Target, a carrier domain-containing protein from Pseudomonadota: MKTETMLIQILESVIGVKKVTGDTRFLDIGGNSLNLVEVLKQIKAKTGVAPSPRLFFDKTRSTVAALSAEIDTLREMSSAAAPVAG

Starting nanobody, numbered sequentially rather than by an antibody scheme: QVQLQESGGGLVQSGGSLRLSCAASRNISILVIMGWYRQAPGNQRELVASIIDDAITFYVDSVKGRFTISRDIAENTVYLQMNSLNPEDTAVYYCKGIEWRLGNIFEYWGKGTQVTVSS

Structure prediction before any mutation:
């Protein structure tokens, strides 16, 4: 499942809304510090990582697309061995 | 590992005020989300108020306008100012903190402090 699709499903379930898209911002659909905790737990459970809670309230970086990209970045970092500099 | 310790609870008459304090064993700047929860006997623990960093606050409708959450980084403490208390506010109040680090979240709970509002 693509990260963006997974995040849309989590947001629709936890916040109780429909028609979430990649351009949707967390605050614009009723995101707050209460439902954010549950959203973070579900992201962590499904992907092994959670993005910074601060991003969910950022005016430009809190879209579903931006948050999904951050989740992907964190997953790549957590799965990669630290490179050995030659 | 963060230890949280609540204080400031007690018995107060309806209409009165209390200020709860939650002291942290480490710099509270690592706790990106802090909040106050309460649990009355026979009920589930419920959120009362939360704060993200020093700026973004949330209050449940039943306390909005009466309670104020704040942080004091210098004192390593989060506060809940509770005004216009009524008997329905009677509960054990718990402090919660969430640390975020490199894709991981960690939750910490205090042990609770009793607030009893007499009619």
């Amino acid at each position: 499942m693509k990260t963006e699709t997974m995040l849309i499903q989590i947001l629709e379930s936890v916040i109780g809304v429909k028609k979430v898209t990649g351009d949707t911002r967390f605050l614009d659909i009723g995101g707050n510090s209460l439902n954010l905790v549950e959203v973070l737990k579900q992201i962590k459970a499904k992907t092994g990582v959670a993005p910074s809670p601060r991003l969910f309230f950022d005016k430009t970086r809190s879209t579903v697309a931006a948050l999904s990209a951050e989740i992907d970045t964190l997953r790549e970092m957590s799965s990669a061995a630290a490179p050995v500099a030659g | 590992q963060v230890q949280l310790q609540e204080s400031g609870g007690g018995l107060v008459q309806s209409g009165g005020s209390l200020r709860l304090s939650c002291a942290a064993s480490r710099n509270i700047s690592i706790l990106v989300i802090m909040g106050w929860y309460r649990q009355a006997p026979g009920n589930q623990r419920e959120l009362v108020a939360s704060i993200i960093d020093d700026a973004i606050t949330f209050y449940v409708d039943s306390v909005k306008g009466r309670f104020t959450i704040s942080r004091d980084i210098a004192e390593n403490t989060v506060y809940l100012q509770m005004n216009s208390l009524n008997p329905e506010d009677t509960a054990v109040y718990y402090c919660k903190g969430i640390e975020w680090r490199l894709g991981n979240i960690f939750e910490y709970w205090g042990k609770g402090t009793q607030v009893t509002v007499s009619s």

All structures and outcomes here were computed, and none was confirmed by experiment.

## Design 1: Ile52→Tyr

Under Ile52→Tyr, predicted affinity for the target went down from that of the starting nanobody, which remained the current lead. In the binder's CDR2, isoleucine had rested against target Ser33 and Phe57. Tyrosine kept Phe57 but traded Ser33 for Arg54, while binder Val32 and Asp53 stopped packing against that arginine. The larger ring may have displaced its neighbours.

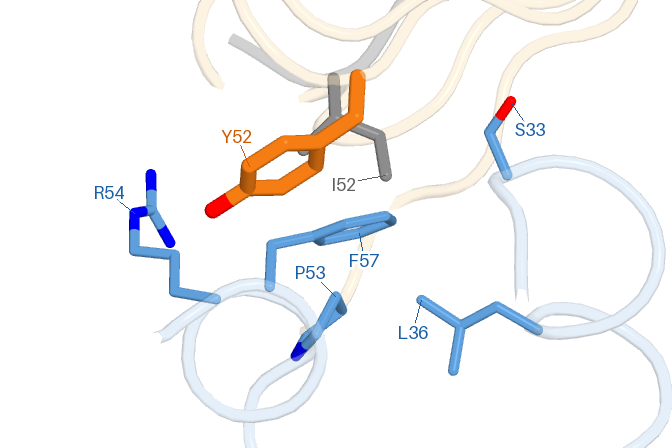
Ile52→Tyr, with the old side chain in gray, the new one in orange, and target residues including Ser33, Arg54 and Phe57 in blue. Throughout, dashed lines are the polar contacts of just the one model drawn; the description keeps to bonds found in a majority of the models.

## Design 2: Trp100→Phe

Given Trp100→Phe, the binder was expected to bind worse than the current lead. This CDR3 tryptophan had lain along target Pro51, Ser52 and Pro53 and hydrogen-bonded to the backbone of Ala50 and Pro51. Phenylalanine touched target Leu40 and Pro53 but had no ring NH to donate, which probably contributed to the loss.

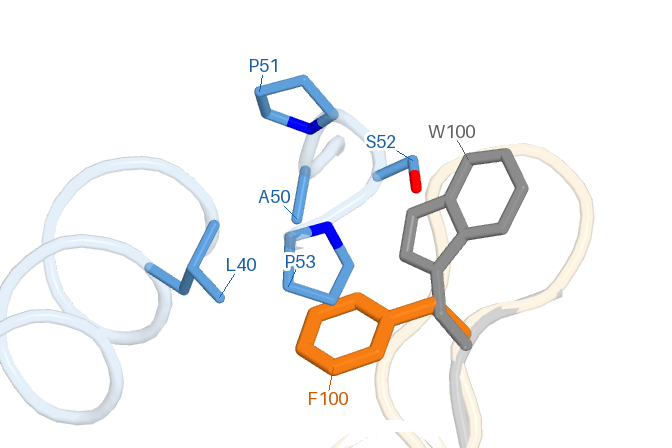
Trp100→Phe beside target Leu40 and the stretch from Ala50 to Pro53.

## Design 3: Ile52→Phe

Incorporating Ile52→Phe reduced the computed affinity. The ring left target Ser33 and met Pro53, Arg54 and Phe57, and binder Val32 and Asp53 again lost their packing against Arg54. The resemblance to the tyrosine design suggested that aromatic bulk, more than the hydroxyl, was the difficulty.

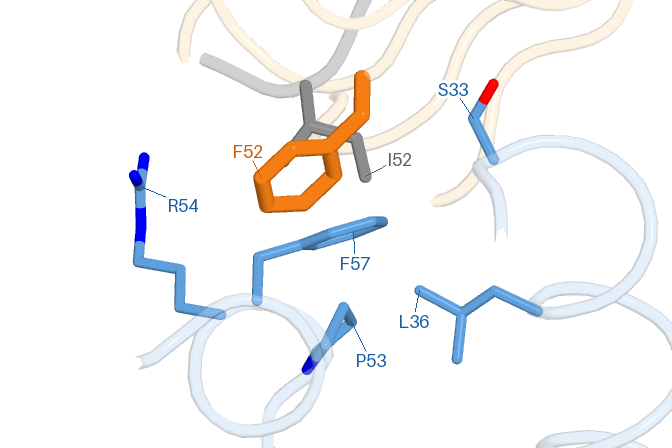
Ile52→Phe among target Ser33, Pro53, Arg54 and Phe57.

## Design 4: Gly103→Phe/Ile105→Leu

With Gly103→Phe/Ile105→Leu in CDR3, affinity was predicted to decrease. Phe103 preserved glycine's backbone hydrogen bond with target Ala50 and reached Val49, Leu74 and Met77. Leu105 held on to target Leu40 but lost isoleucine's contact with Lys41. The added hydrophobic contact brought no net benefit, though neither swap could be blamed individually.

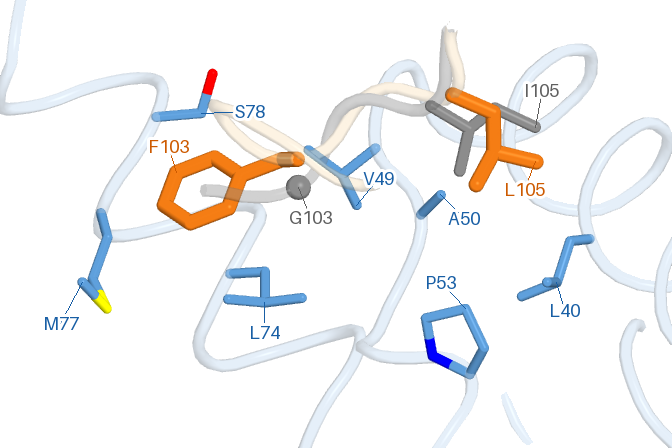
Gly103→Phe/Ile105→Leu with target Leu40, Val49, Ala50, Leu74 and Met77.

## Design 5: Phe58→Leu

According to the prediction, the Phe58→Leu variant bound worse than the current lead. The CDR2 phenylalanine had covered target Asn32 and Leu34, whereas leucine reached only Leu34. It apparently gave up the asparagine contact without offering a polar group in return.

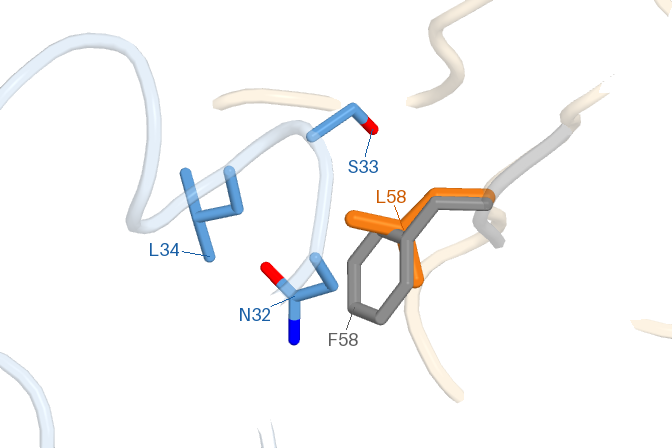
Phe58→Leu facing target Asn32, Ser33 and Leu34.

## Design 6: Phe58→Asn

The Phe58→Asn variant, built from the current lead, was modelled as the stronger binder and took its place. Asparagine retained contact with target Asn32 and Leu34 and added hydrogen bonds to both the side chain and backbone of Ser33. A compact amide seemed to suit this polar edge better than a purely hydrophobic group. Elsewhere, binder Ile33 gained contact with target Leu36 and Val37, and binder Ser50 now bonded to target Ser33 through its backbone.

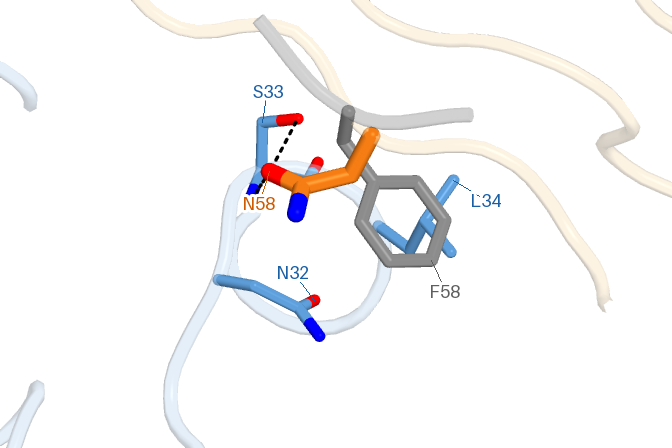
Phe58→Asn facing target Asn32, Ser33 and Leu34.

## Design 7: Asp53→Trp

Under Asp53→Trp, predicted affinity fell sharply. The CDR2 aspartate had formed a salt bridge with target Arg54, which tryptophan only grazed. Binder Val32 also lost its hold on that arginine. Removing the charge pair was a likely cause, perhaps compounded by the bulk of the indole.

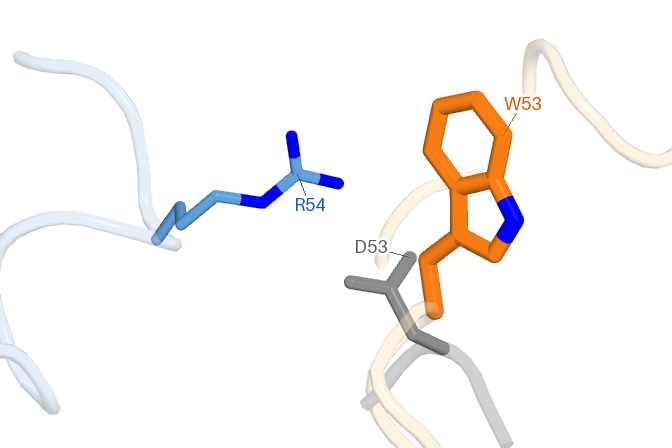
Asp53→Trp next to target Arg54.

## Design 8: Ile52→Leu

Once given Ile52→Leu, the binder was expected to bind better, and this design became the current lead, carrying Asn58 with it. Leucine stayed against target Phe57 and exchanged Ser33 for Pro53, while binder Ser50 gained a hydrogen bond to target Ser33. The improvement came despite the loss of the salt bridge between binder Glu107 and target Lys41. Different branching at the same size plausibly fitted the hydrophobic patch without the crowding of a ring.

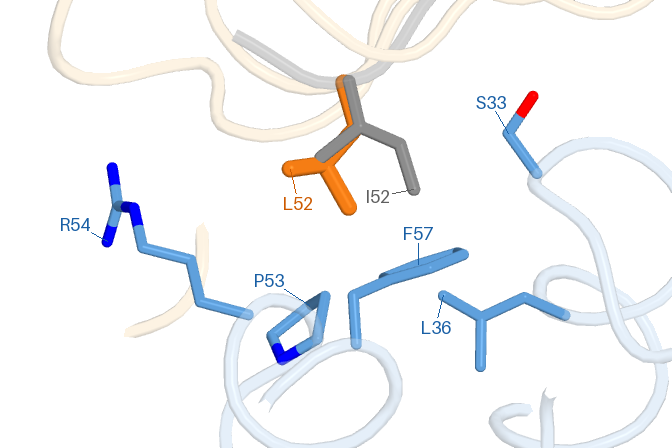
Ile52→Leu among target Ser33, Pro53, Arg54 and Phe57.

## Design 9: Ile56→Gly/Ile105→Phe

Incorporating Ile56→Gly/Ile105→Phe lowered the modelled affinity. In CDR2, glycine made a backbone hydrogen bond to target Ser33 but gave up isoleucine's packing against Phe57. In CDR3, Phe105 added target Lys41 and Ala50 to the existing contacts with Leu40 and Lys44. Uncovering Phe57 or loosening CDR2 may have outweighed those additions, but the swaps were not tested separately.

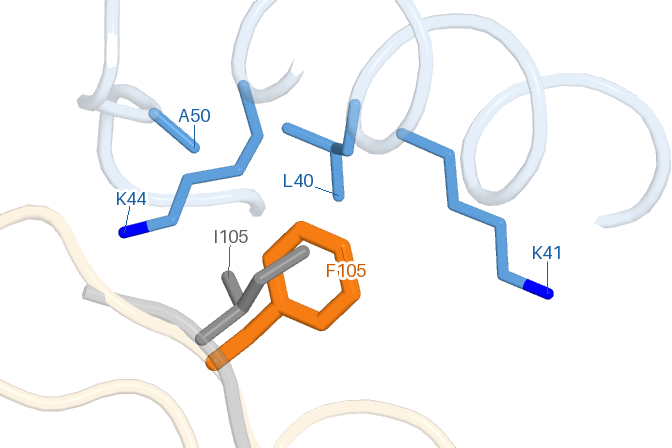
Ile105→Phe with target Leu40, Lys41, Lys44 and Ala50.

## Design 10: Val32→Glu

With Val32→Glu, affinity was predicted to stay about where it was, and the swap was not kept. Like valine, the CDR1 glutamate lay against target Pro53 and Arg54. It added a salt bridge to Arg54 and hydrogen bonds to target Ser52 and the Arg54 backbone. The cost of stripping water from a carboxylate may have cancelled the value of these bonds.

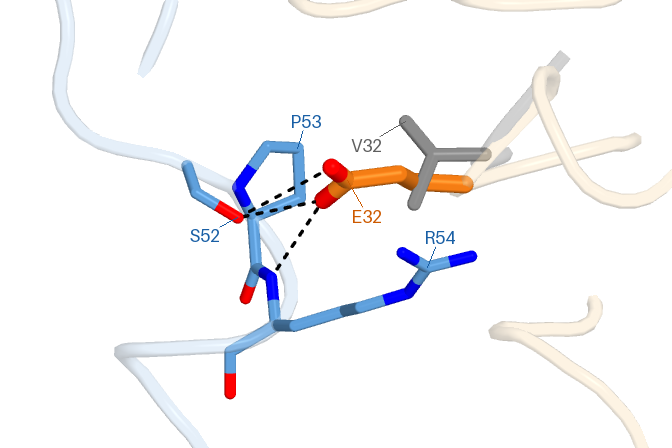
Val32→Glu beside target Ser52, Pro53 and Arg54.

## Design 11: Asn104→Asp

By the prediction, the Asn104→Asp variant bound much like the current lead, which stayed in place. The hydrogen bond from this CDR3 position to target Lys44 became a salt bridge, and binder Glu107 paired with target Lys41 again. Charge pairs with flexible lysines often yield little in water, which could explain the flat result.

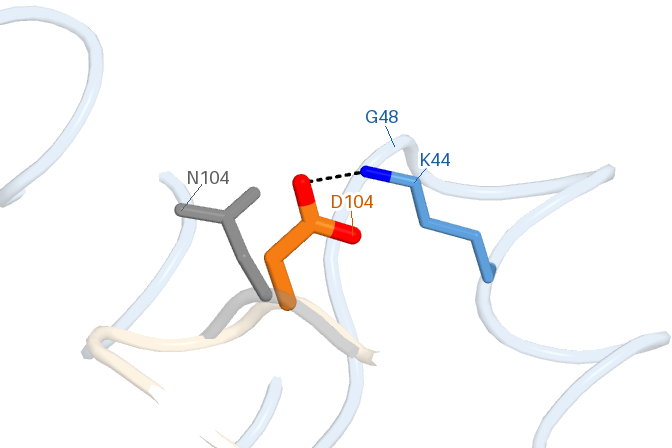
Asn104→Asp near target Lys44 and Gly48.

## Design 12: Tyr59→Val/Trp100→Phe

Built from the current lead, the Tyr59→Val/Trp100→Phe variant was computed to be a far weaker binder. Position 59 in CDR2 only brushed target Leu34 with either residue. Phe100 touched target Leu40, Ala50 and Pro53 but again forfeited tryptophan's hydrogen bonds to the target backbone. That swap had already been unfavourable alone, although the larger drop here could also have reflected Val59 or the changed background.

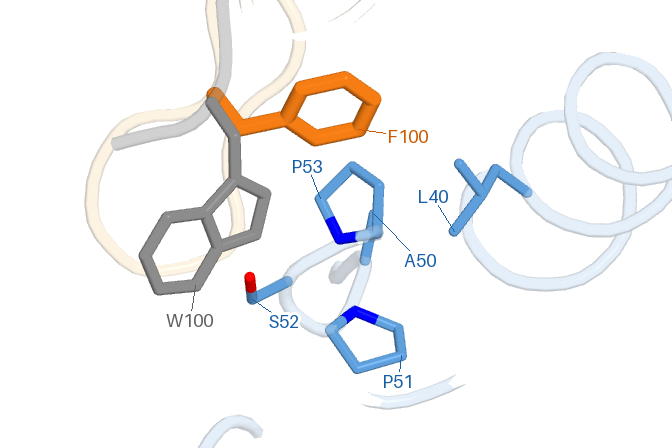
Trp100→Phe against target Leu40, Ala50, Pro51, Ser52 and Pro53.

## Design 13: Tyr59→Leu/Gly103→Ile

Under Tyr59→Leu/Gly103→Ile, computed affinity went down. Leu59 remained at the fringe of target Leu34, as tyrosine had been. Ile103 kept the backbone bond with target Ala50 and added contacts with Val49 and Leu74. The contacts did not explain the decline, and either swap could have caused it.

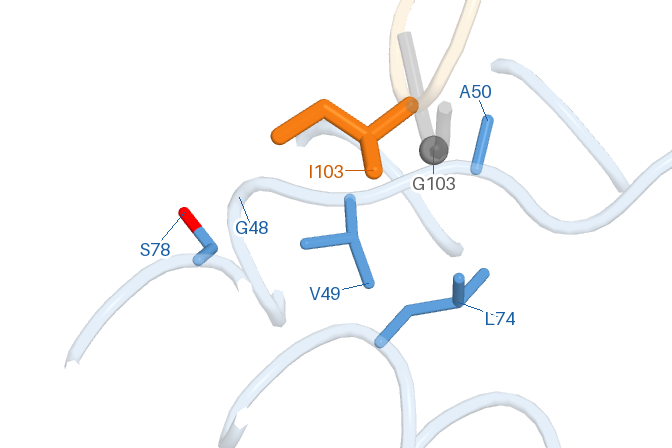
Gly103→Ile near target Val49, Ala50 and Leu74.

## Design 14: Ile105→Trp

Given Ile105→Trp, the binder was predicted to bind far worse. Isoleucine had contacted target Leu40 and Lys44 in the current lead, but tryptophan, for all its size, kept only Leu40. The rigid indole probably could not settle into the space beside this target helix.

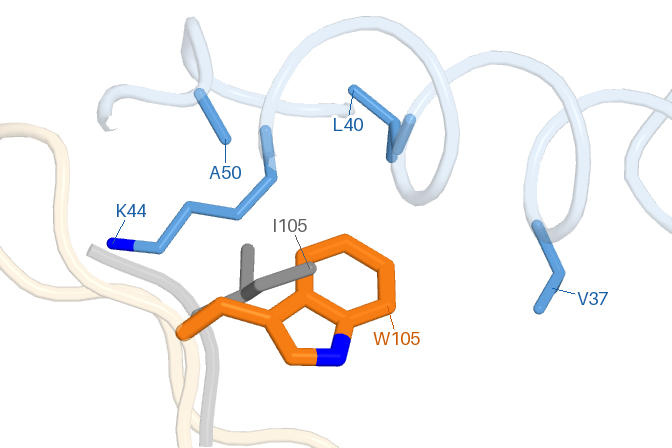
Ile105→Trp with target Val37, Leu40, Lys44 and Ala50.

## Design 15: Ser29→Glu/Asp53→Glu

Incorporating Ser29→Glu/Asp53→Glu greatly reduced the expected affinity. Ser29 in CDR1 had only skimmed target Arg54, and Glu29 found no lasting partner. Glu53 maintained the salt bridge with Arg54 and also packed against it, so the contacts left the drop unexplained. Preserving that charge pair was evidently not sufficient in this combination.

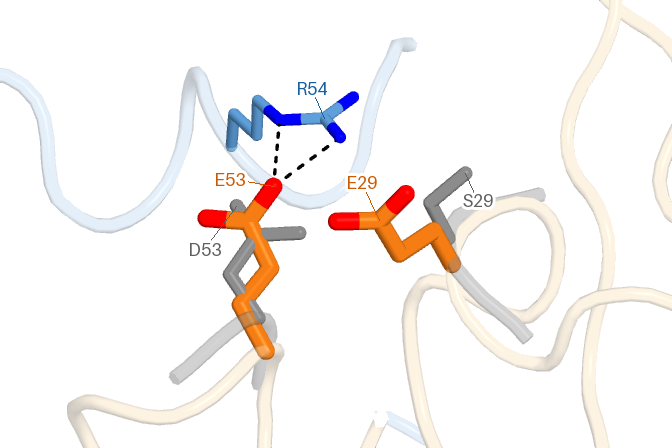
Ser29→Glu/Asp53→Glu with target Arg54.

## Design 16: Leu52→Lys

With Leu52→Lys, affinity was predicted to decrease steeply. Lysine touched target Ser33 and Phe57 but lost leucine's contact with Pro53. Binder Ile33 also came away from that proline, and binder Val32 from target Arg54. A positive charge was probably ill suited to a hydrophobic patch bordered by an arginine.

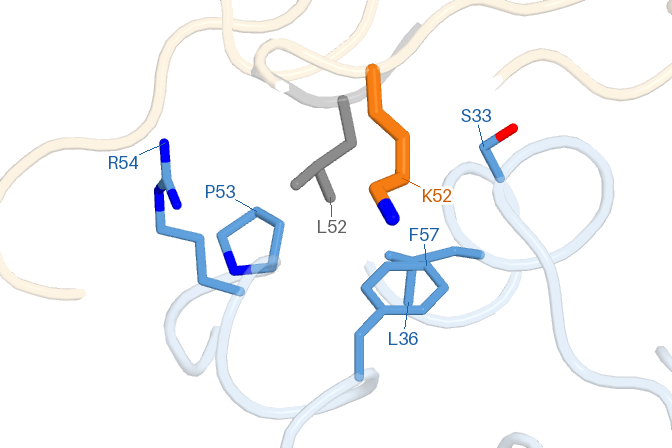
Leu52→Lys among target Ser33, Pro53, Arg54 and Phe57.

## Design 17: Gly103→Ala

According to the prediction, the Gly103→Ala variant bound about as well as the current lead, so glycine stayed. The backbone bond with target Ala50 persisted, and the new methyl group reached target Val49 and Leu74. There appeared to be room for a small side chain but little reward for touching that surface.

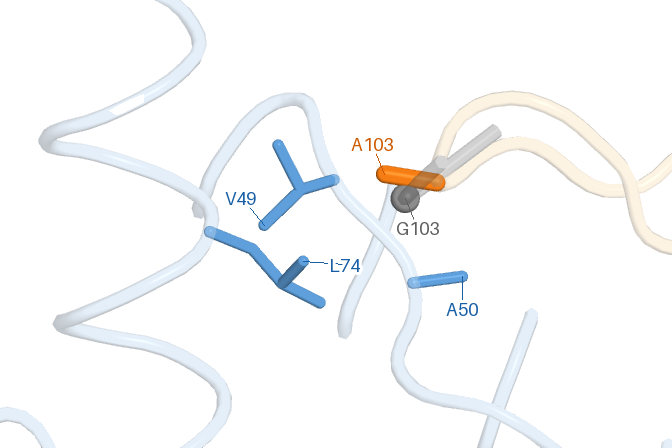
Gly103→Ala beside target Val49, Ala50 and Leu74.

## Design 18: Ile51→Val/Ala55→Ser

The Ile51→Val/Ala55→Ser variant was built from the current lead and replaced it as the stronger predicted binder. Neither CDR2 position had made a consistent target contact before; afterwards, Val51 only grazed target Ser33 and Ser55 still had none. Binder Leu52 gained contact with target Arg54, while binder Ser50 lost a hydrogen bond to target Ser33. A subtle adjustment of the loop was possible, but the contacts gave no clear explanation and neither swap could be credited alone.

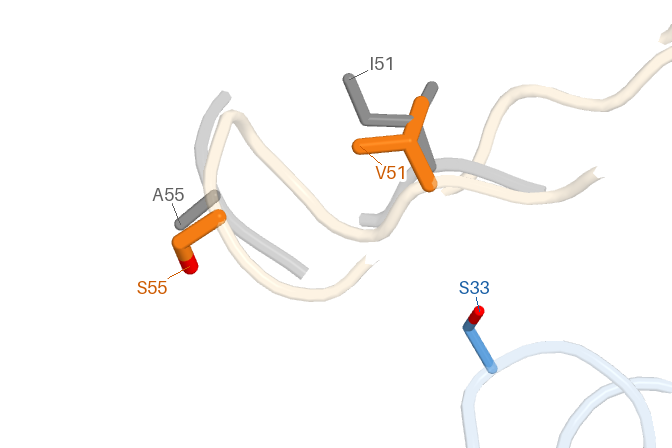
Ile51→Val/Ala55→Ser with target Ser33.

## The resulting binder

The best design overall carried Ile51→Val/Ile52→Leu/Ala55→Ser/Phe58→Asn. It was predicted to bind far better than the starting nanobody, with a confidently modelled interface.

Its sequence: QVQLQESGGGLVQSGGSLRLSCAASRNISILVIMGWYRQAPGNQRELVASVLDDSITNYVDSVKGRFTISRDIAENTVYLQMNSLNPEDTAVYYCKGIEWRLGNIFEYWGKGTQVTVSS

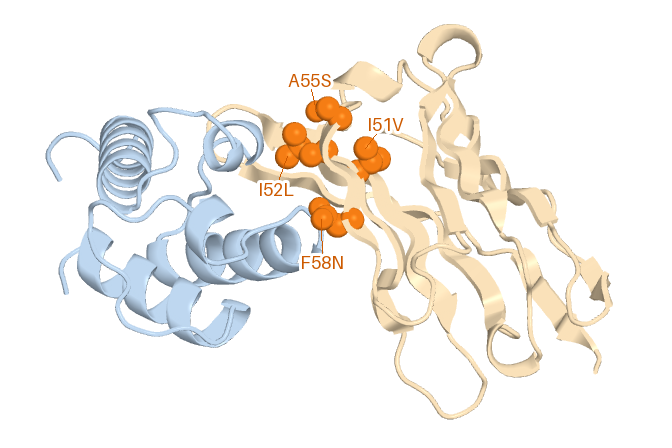
The whole final complex, with the target in pale blue, the binder in pale orange and the side chains changed from the start as orange spheres.

## What the predictions favoured

In CDR2, the predictions favoured a medium aliphatic residue at binder position 52, against target Pro53, Arg54 and Phe57. Leucine did best, while aromatic rings and especially lysine fared poorly. Position 58 favoured asparagine, which hydrogen-bonded to target Ser33 while still covering Asn32 and Leu34. The best design also kept binder Asp53 paired with target Arg54 and binder Ile56 against target Phe57. Val51 and Ser55 were supported only as a pair.

In CDR3, the preference was for tryptophan at 100, bonded to the backbone of target Ala50 and Pro51, with glycine or alanine at 103 and isoleucine at 105. Asparagine and aspartate served about equally at 104, opposite target Lys44. Further hydrophobic contact came from binder Val32 and Ile33 around target Pro53, framework Leu47 on target Leu34, and binder Ile98 on target Val37.

Other choices to avoid were tryptophan at 53 or 105, leucine at 58 and phenylalanine at 100. Bulky residues at 103, glycine at 56, glutamate at 29 and 53, and replacements for Tyr59 were suspect, but were tried only in paired swaps. Extra salt bridges or hydrophobic contacts did not reliably raise predicted affinity. The predictions favoured modestly sized CDR2 side chains, hydrophobic toward target Pro53 and Phe57 and hydrogen-bonding toward target Ser33.